# A nanobody against the Legionella protein LFA_3775

The target, UPF0102 protein LFA_3775, possibly one domain of it: MITQQTGRVAEKKALAYLQEQGLKLVTCNYSCRLGEIDLIMRDREYLVFIEVRSRTNANYGGGLASITYSKKQKIIKATSHYLLKNRVQDKFPLRFDVISLDGASSSIVWLKDAFGMDY

The starting nanobody: QVQLVESGGGLVQAGGSLRLSCAASGFTFFEFVAWWYRQAPGKEREWVAAIIMLDGETWYADSVKGRFTISRDNAKNTVYLQMNSLKPEDTAVYYCNVPILRRGEPAYWYWGQGTQVTVSA

Here is the predicted structure of the unmutated complex.
């Protein structure tokens, strides 16, 4: 179930999990006119932009790694806005990760480097 | 091999115009942002303009807004910077810069070698 209340619970769970993995929070729920980023974190030298998703199906093969084209565009636009506003473009390699939480099994799947050009 | 090659720089009098190009090879400009930067002697590199390659949304530094226009031609895999009403303070080496986004890898920043723009009074 994807409601605003459920989404905030998922984001908090994802944040706690990633902090246990050693990542450091930069900000959450970054929003601008062009899009939004659920979590922005540091993982060693990387600046990591994280999409948090809730799913009801634990069986997720390649579909879990896929972000819709429209959603990817919004993430890229919001990332670009963040980089400019904070003057950190070119200072870090960037990483785009997905955290998927399965409501049925309460499992967490962390996919690093989850999207890019398909070619 | 990923390569970015800037061109179109030169010497021009104040009030003149130049058009810079950044041509990419080894990848295609189509899902992320291309950036123009400049660096004057003895100064830090500063951002000038940016464009979302997919939909053409643009941003400009205040110092160039209204005078410079960033654009792209996806068929030619090229980004342009049209510079009008040039001033001596626009003198700098101009660079294009992109992060390259590939599945399974972080996005690393790639820079061209730069093209010199010199604006004489």
């Amino acid at each position: 179930m994807i409601t605003q209340q459920t989404g905030r619970v998922a984001e908090k769970k994802a944040l706690a999990y990633l902090q246990e993995q050693g990542l450091k929070l930069v900000t959450c729920n970054y929003s601008c006119r062009l899009g939004e980023i659920d979590l922005i974190m540091r993982d060693r030298e990387y600046l990591v932009f994280i999409e948090v998703r809730s799913r009801t199906n634990a069986n997720y093969g390649g579909g879990l790694a896929s972000i819709t084209y429209s959603k990817k565009q919004k993430i890229i636009k919001a990332t670009s806005h963040y980089l400019l506003k904070n003057r950190v473009q070119d200072k870090f390699p960037l990483r785009f990760d997905v955290i998927s939480l399965d409501g049925a099994s309460s499992s967490i799947v962390w996919l690093k480097d989850a999207f890019g050009m398909d070619y | 091999q990923v390569q970015l090659v800037e061109s179109g720089g030169g010497l021009v009098q104040a009030g003149g115009s130049l058009r810079l190009s950044c041509a990419a090879s080894g990848f295609t400009f189509f899902e992320f942002v291309a950036w123009w930067y400049r660096q004057a002697p003895g100064k830090e590199r500063e951002w000038v303009a940016a464009i979302i390659m997919l939909d053409g949304e643009t941003w400009y530094a205040d110092s160039v807004k209204g005078r410079f226009t960033i654009s792209r031609d996806n068929a030619k895999n090229t980004v342009y910077l049209q510079m009008n009403s040039l001033k001596p303070e626009d003198t700098a080496v101009y660079y294009c810069n992109v992060p390259i986004l590939r599945r399974g890898e972080p996005a690393y920043w790639y820079w061209g070698q730069g093209t010199q723009v010199t604006v004489s009074a």

The site joins a helical face of the target, including I76, K77, S80 and L84, to strand residues Y46, L94 and F96 and loops carrying R33, D90 and D113. The binder meets it with three loops, CDR1 to CDR3, and part of its framework. Numbering is sequential along each chain, with no antibody scheme.

All structures and outcomes here are model predictions, not experimental results. Each candidate is made from the current lead, the best design so far, and compared with it.

## The CDR1 and CDR3 loops

Problem: Which direction does predicted affinity move with T28F in CDR1?

Solution: It stays about level, and the starting design remains the lead. T28 only grazes target M117 and Y119, and phenylalanine only grazes Y119, while binder E31 slips off target M117. The ring seems too peripheral to bury much surface.

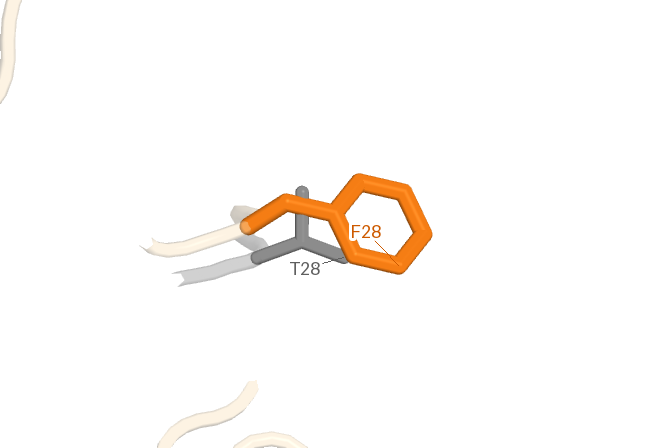
T28F, with no target residue close enough to draw; in close-ups, old side chains are gray, new ones orange and target residues blue. Each close-up shows one of several predicted models, with close polar atoms joined by dashes; only those that persist from model to model count as bonds in the text.

Problem: Would F30Y in CDR1 with P106M in CDR3 make the binder better?

Solution: Probably not; it looks far worse, and no reliable pose emerges. In the lead, F30 has no steady contact, while P106 rests against target Y46. Losing proline's rigidity could loosen CDR3, but the two swaps cannot be separated.

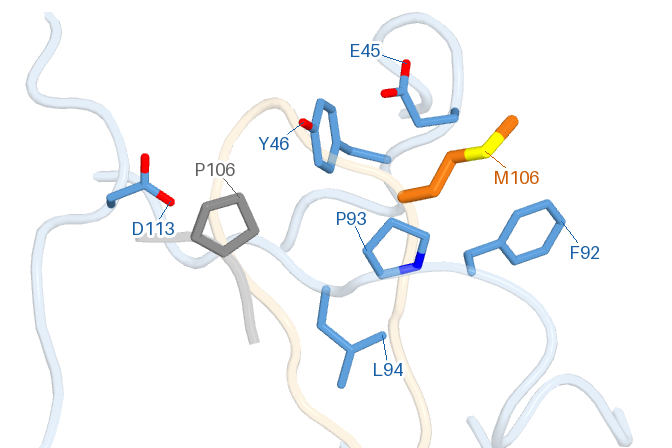
P106M laid onto the earlier pose, near target Y46, P93 and D113.

Problem: Should F32Y in CDR1 be avoided?

Solution: Yes, predicted binding drops. F32 sits against target I76, L94 and F96, an oily patch. Tyrosine lies against target M117 instead, and the pose shifts, costing contacts with target S80, P93 and D113. Burying a hydroxyl among hydrocarbons is costly, which may explain the move.

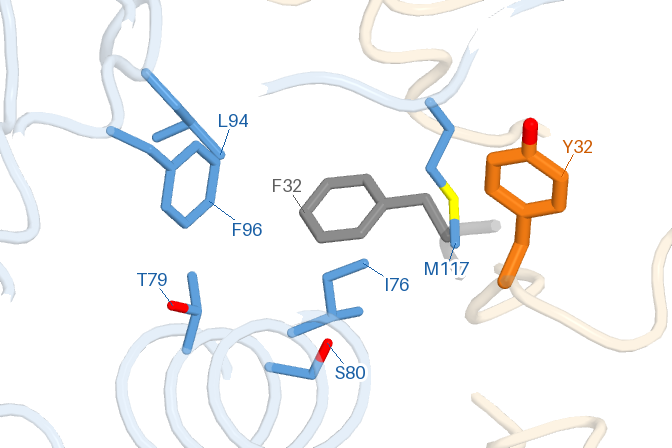
F32Y with target I76, L94, F96 and M117.

Problem: Which way does predicted affinity go with P99L in CDR3?

Solution: Downward. P99 only brushes target L94, and leucine packs against it properly. But binder F32 loses its hold on target L94 and F96, so the larger side chain seems to gain its contact at a neighbour's expense.

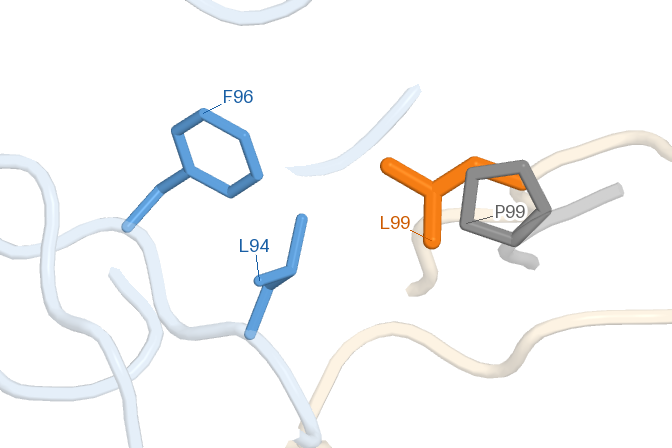
P99L beside target L94 and F96.

Problem: Would Y108L in CDR3 improve the binder?

Solution: Probably not; it looks worse. Y108 lies against target P93, whereas leucine finds no lasting partner. Binder F32 also trades target L94 for M117, and binder E57 leaves target L34. Flat aromatic rings stack well on proline, which a branched side chain may be unable to imitate.

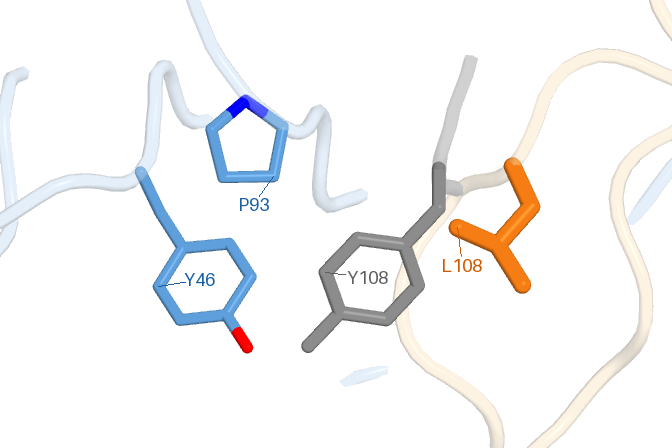
Y108L near target Y46 and P93.

Problem: Is W109L in CDR3 a swap to avoid?

Solution: Yes, predicted binding falls sharply. W109 packs against target L83, Q89, D90 and L94 and hydrogen-bonds to the backbone of target F92. With leucine, the binder has no convincing placement. Leucine lacks both the broad ring and its NH donor, so an anchor is probably lost.

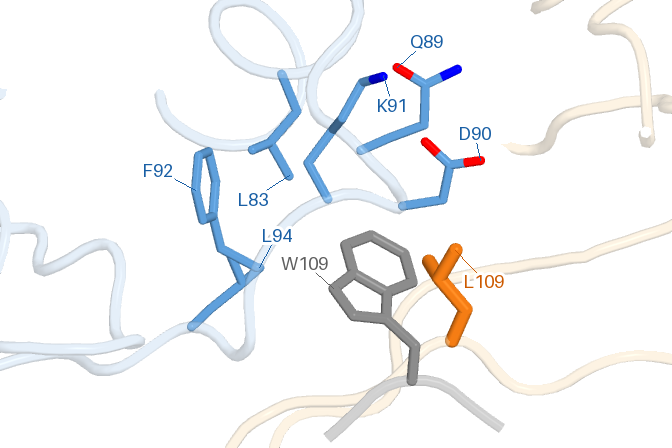
W109L among target L83, Q89, D90, F92 and L94.

## CDR2 and neighbouring CDR1

Problem: Where does L54F in CDR2 send predicted affinity?

Solution: Essentially nowhere. L54 touches Q73 on the target helix, and phenylalanine reaches K77 as well. Meanwhile binder A107 stops packing against target L94, so gain and loss may cancel. The starting design still leads.

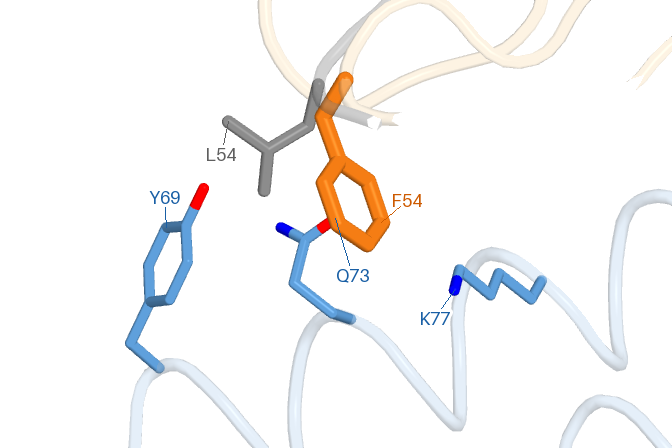
L54F near target Y69, Q73 and K77.

Problem: Would L54P, at the same position, make the binder better?

Solution: Probably, yes, and this candidate becomes the current lead. Proline keeps leucine's contact with target Q73, and binder W59 gains one with target H81. With the local partner unchanged, the benefit may come from how proline shapes the CDR2 turn.

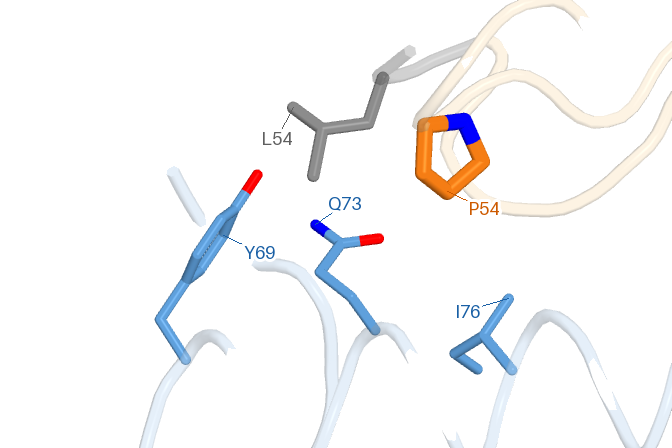
L54P near target Y69, Q73 and I76.

Problem: Should V33L in CDR1 be avoided?

Solution: Yes, modelled binding weakens. Valine just skims target S80, while leucine packs against it, and binder W109 adds a hydrogen bond to the backbone of target Q89. These gains do not explain the loss, a reminder that more contacts need not mean a better design.

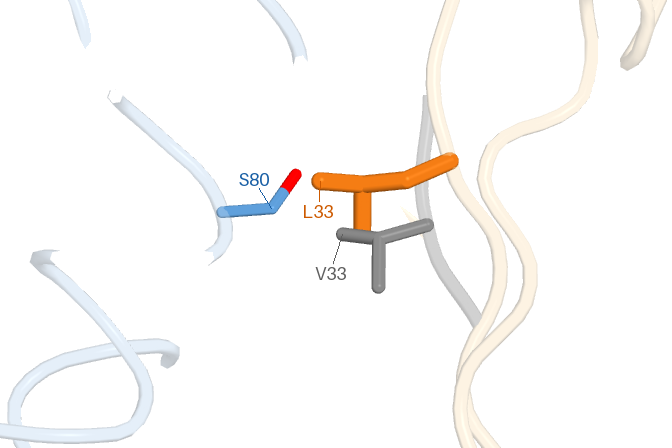
V33L beside target S80.

Problem: Which direction does predicted affinity move with F32Y, now that the lead carries P54?

Solution: Downward. Here F32 nestles against target I76, T79, L94 and F96. Tyrosine leaves them all for target K77, and the binder adopts a different pose. The patch appears to reject the hydroxyl in both backgrounds.

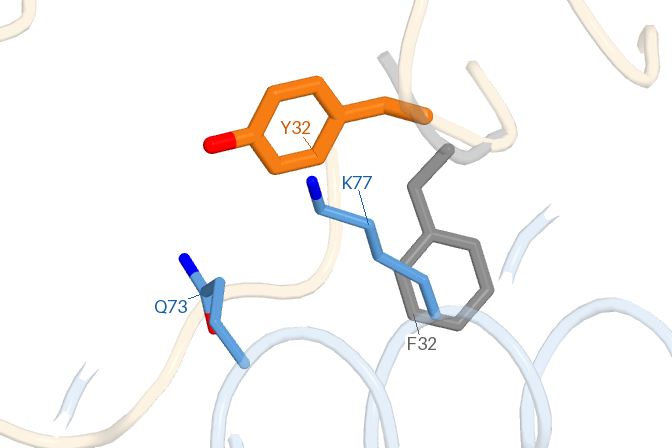
F32Y, with the old binder laid onto the new pose, near target Q73 and K77.

Problem: Would I52E in CDR2 improve the binder?

Solution: Probably not; it looks far worse. I52 sits against target S80, and with glutamate no dependable pose is found. Although target K77 is nearby, burying a charge against the helix probably costs more than any attraction repays.

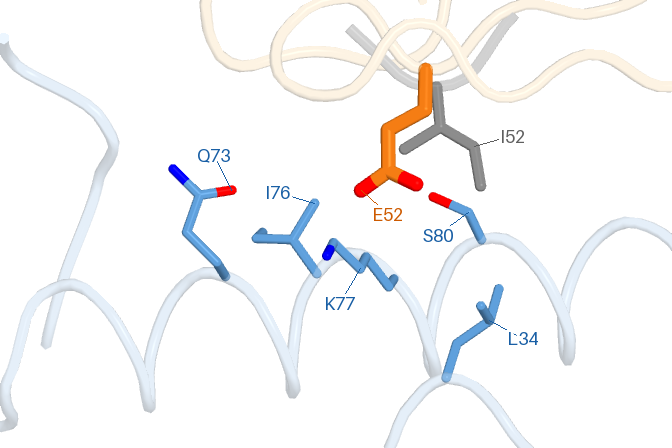
I52E laid onto the earlier pose, near target I76, K77 and S80.

Problem: Should E31W in CDR1 be avoided?

Solution: No, it boosts predicted binding and joins P54 in the current lead. E31 touches target M117, yet tryptophan makes no steady contact. Binder N97 gains target D90, while binder Y37, W47 and E57 lose packing against target Q89, L84 and L34, respectively. The contacts leave this improvement unexplained.

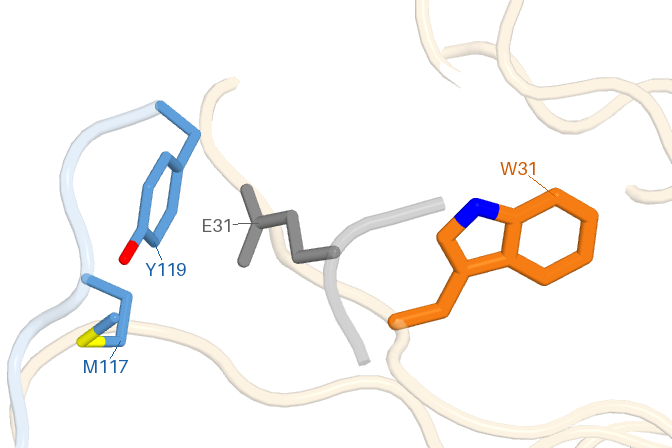
E31W near target M117 and Y119.

Problem: Which way does G56P in CDR2 move predicted affinity?

Solution: Steeply downward. Neither residue holds a contact with the target. Binder Y37, W47 and I52 gain packing, but binder F32 loses target F96 and binder N97 loses target D90. The effect is probably indirect: proline restricts the backbone far more than glycine, and this turn already has a proline at 54.

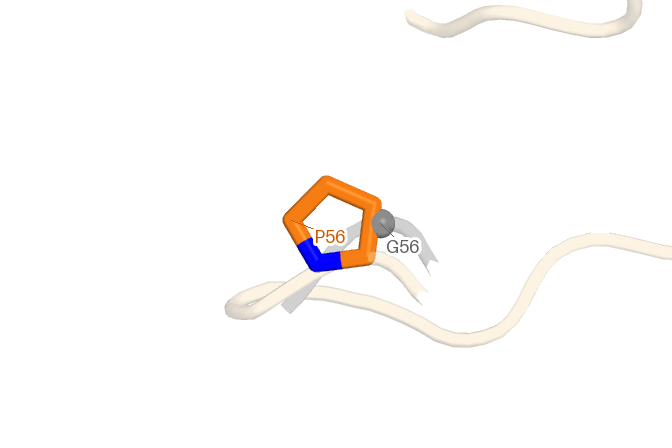
G56P, with the old binder laid onto the new pose and no target residue close enough to draw.

## Around the target's strands

Problem: Would A107Q in CDR3 make the binder better?

Solution: Probably not; it looks far worse, with no trustworthy pose. A107 forms a backbone hydrogen bond with the backbone of target L94. Glutamine could make the same bond in principle, so its longer side chain may simply not fit where the two chains run so close.

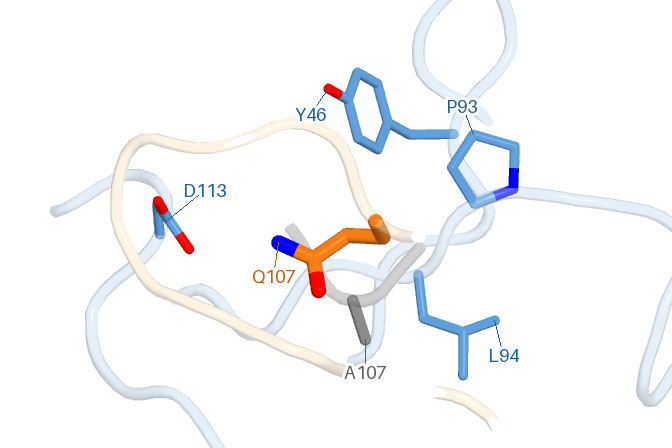
A107Q near target Y46, P93, L94 and D113.

Problem: Is F32I in CDR1 best avoided?

Solution: Yes, predicted binding drops. Isoleucine keeps phenylalanine's contacts with target I76 and F96 and adds a backbone hydrogen bond to target S80, but it misses target L94. Being hydrophobic is apparently not enough; the patch seems to need the ring's reach.

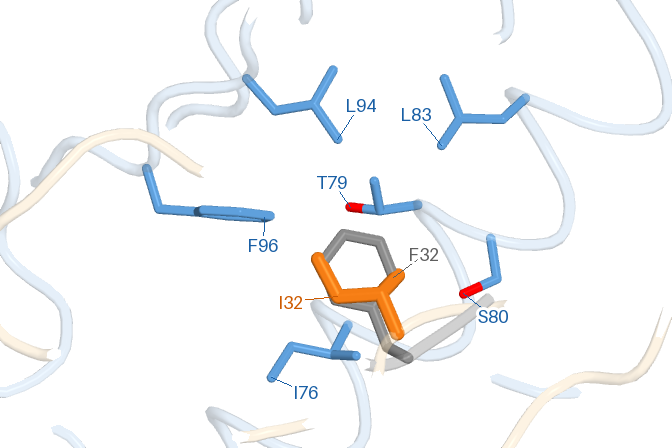
F32I among target I76, S80, L94 and F96.

Problem: Where does predicted affinity go with F30S in CDR1 and Y108I in CDR3?

Solution: Far downward. In this lead F30 packs against target I76 and M117, whereas serine barely reaches M117. Isoleucine loses Y108's contact with target P93, as leucine did, and other contacts reshuffle. Both missing rings could matter, and their shares are unknown.

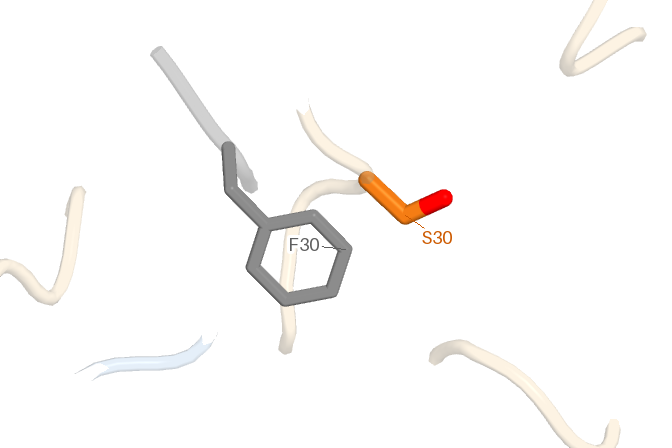
F30S, with the old binder laid onto the new pose and no target residue close enough to draw.

Problem: Would F32D in CDR1 with P99L in CDR3 improve the binder?

Solution: Probably not; it looks far worse. Aspartate gives up F32's packing against target I76, L94 and F96, merely brushing Q73 and I76, while L99 again presses on target L94. A charge suits an oily patch poorly, but P99L alone also fared worse, so neither swap takes all the blame.

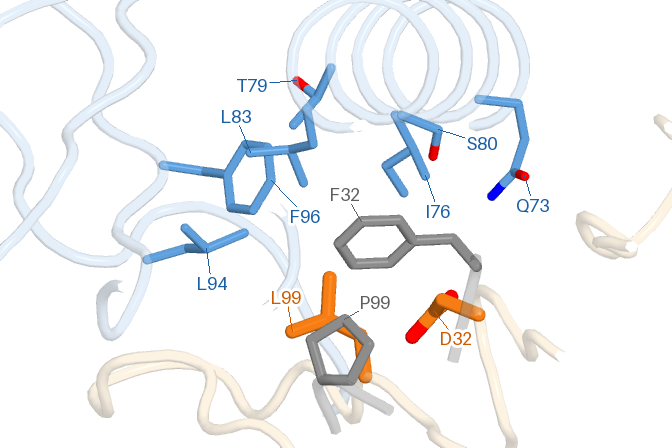
F32D and P99L near target Q73, I76, L94 and F96.

## The turns of CDR3 and CDR2

Problem: Should G104N in CDR3 be avoided?

Solution: Not necessarily; it is predicted to be neutral, and the lead stands. G104 lightly touches target D113, F115 and G116. Asparagine hydrogen-bonds to the backbone of D113 and pairs its own backbone with that of F115. Such bonds may do little more than replace bonds to water.

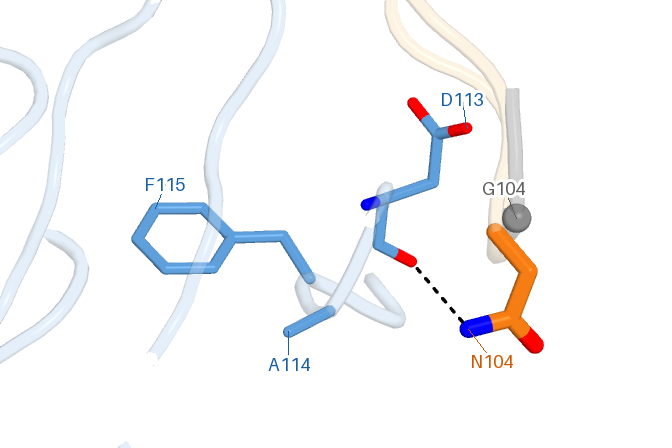
G104N beside target D113, A114 and F115.

Problem: Which direction does predicted affinity move with P54L and G56P together in CDR2?

Solution: Upward, and this candidate becomes the current lead. P54 only grazes target Q73 and K77, whereas the restored leucine packs against I76 and K77. Position 56 still makes no steady contact, and binder G104 gains a backbone hydrogen bond with target F115. Since P56 fared far worse alongside P54, the positions appear coupled: the turn may benefit from one proline but not tolerate both.

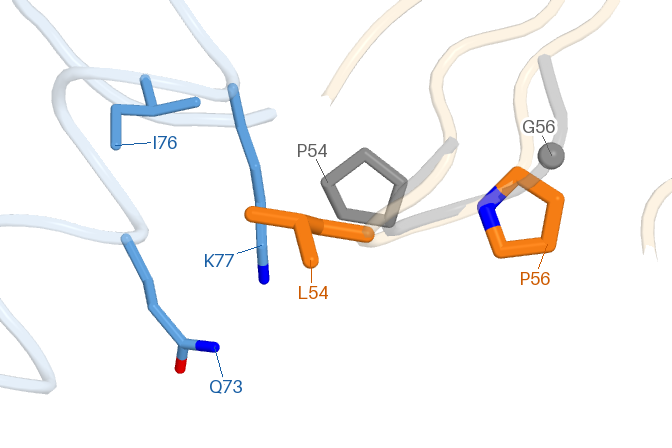
P54L and G56P near target Q73, I76 and K77.

## What the target asks of a binder

The best design overall is this last candidate: QVQLVESGGGLVQAGGSLRLSCAASGFTFFWFVAWWYRQAPGKEREWVAAIIMLDPETWYADSVKGRFTISRDNAKNTVYLQMNSLKPEDTAVYYCNVPILRRGEPAYWYWGQGTQVTVSA

It differs from the start only by E31W and G56P, yet is predicted to bind far better, with a confidently modelled interface.

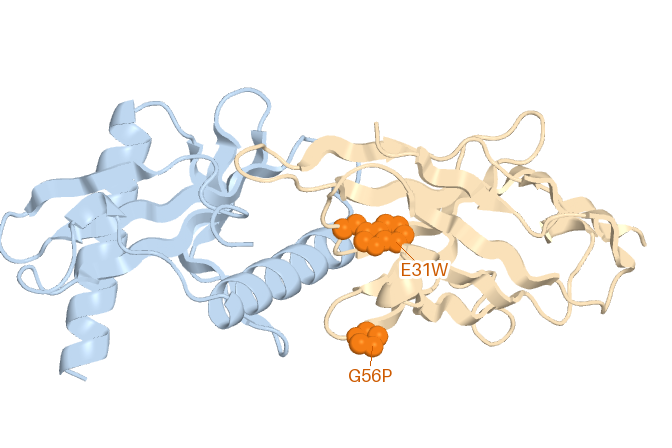
The final complex, target pale blue and binder pale orange, with side chains that differ from the start as orange spheres.

The predictions favor two aromatic anchors on the binder. Phenylalanine at 32 covers the hydrophobic patch around target I76 and L94. Tryptophan at 109 lies against target L83, Q89, D90 and L94 and bonds to the backbone of F92. Nearby, they favor an aromatic ring at 108 against target P93, a small residue at 107 where the backbones pair, and compact P99 and V33.

Along the target helix, the favored design has hydrophobic binder residues W35, I52, L54 and W59, while binder D55 and E57 form salt bridges with target R33. Of these, only 52 and 54 were varied. A single proline at 54 or 56 is favored, as is tryptophan at 31, though it has no steady target contact. Binder positions 28 and 104 tolerate the swaps tried.

The predictions argue against a hydroxyl, a charge or a smaller side chain at 32, a charge at 52, leucine in place of the rings at 108 and 109, extra bulk at 33, 99 or 107, and prolines at both 54 and 56.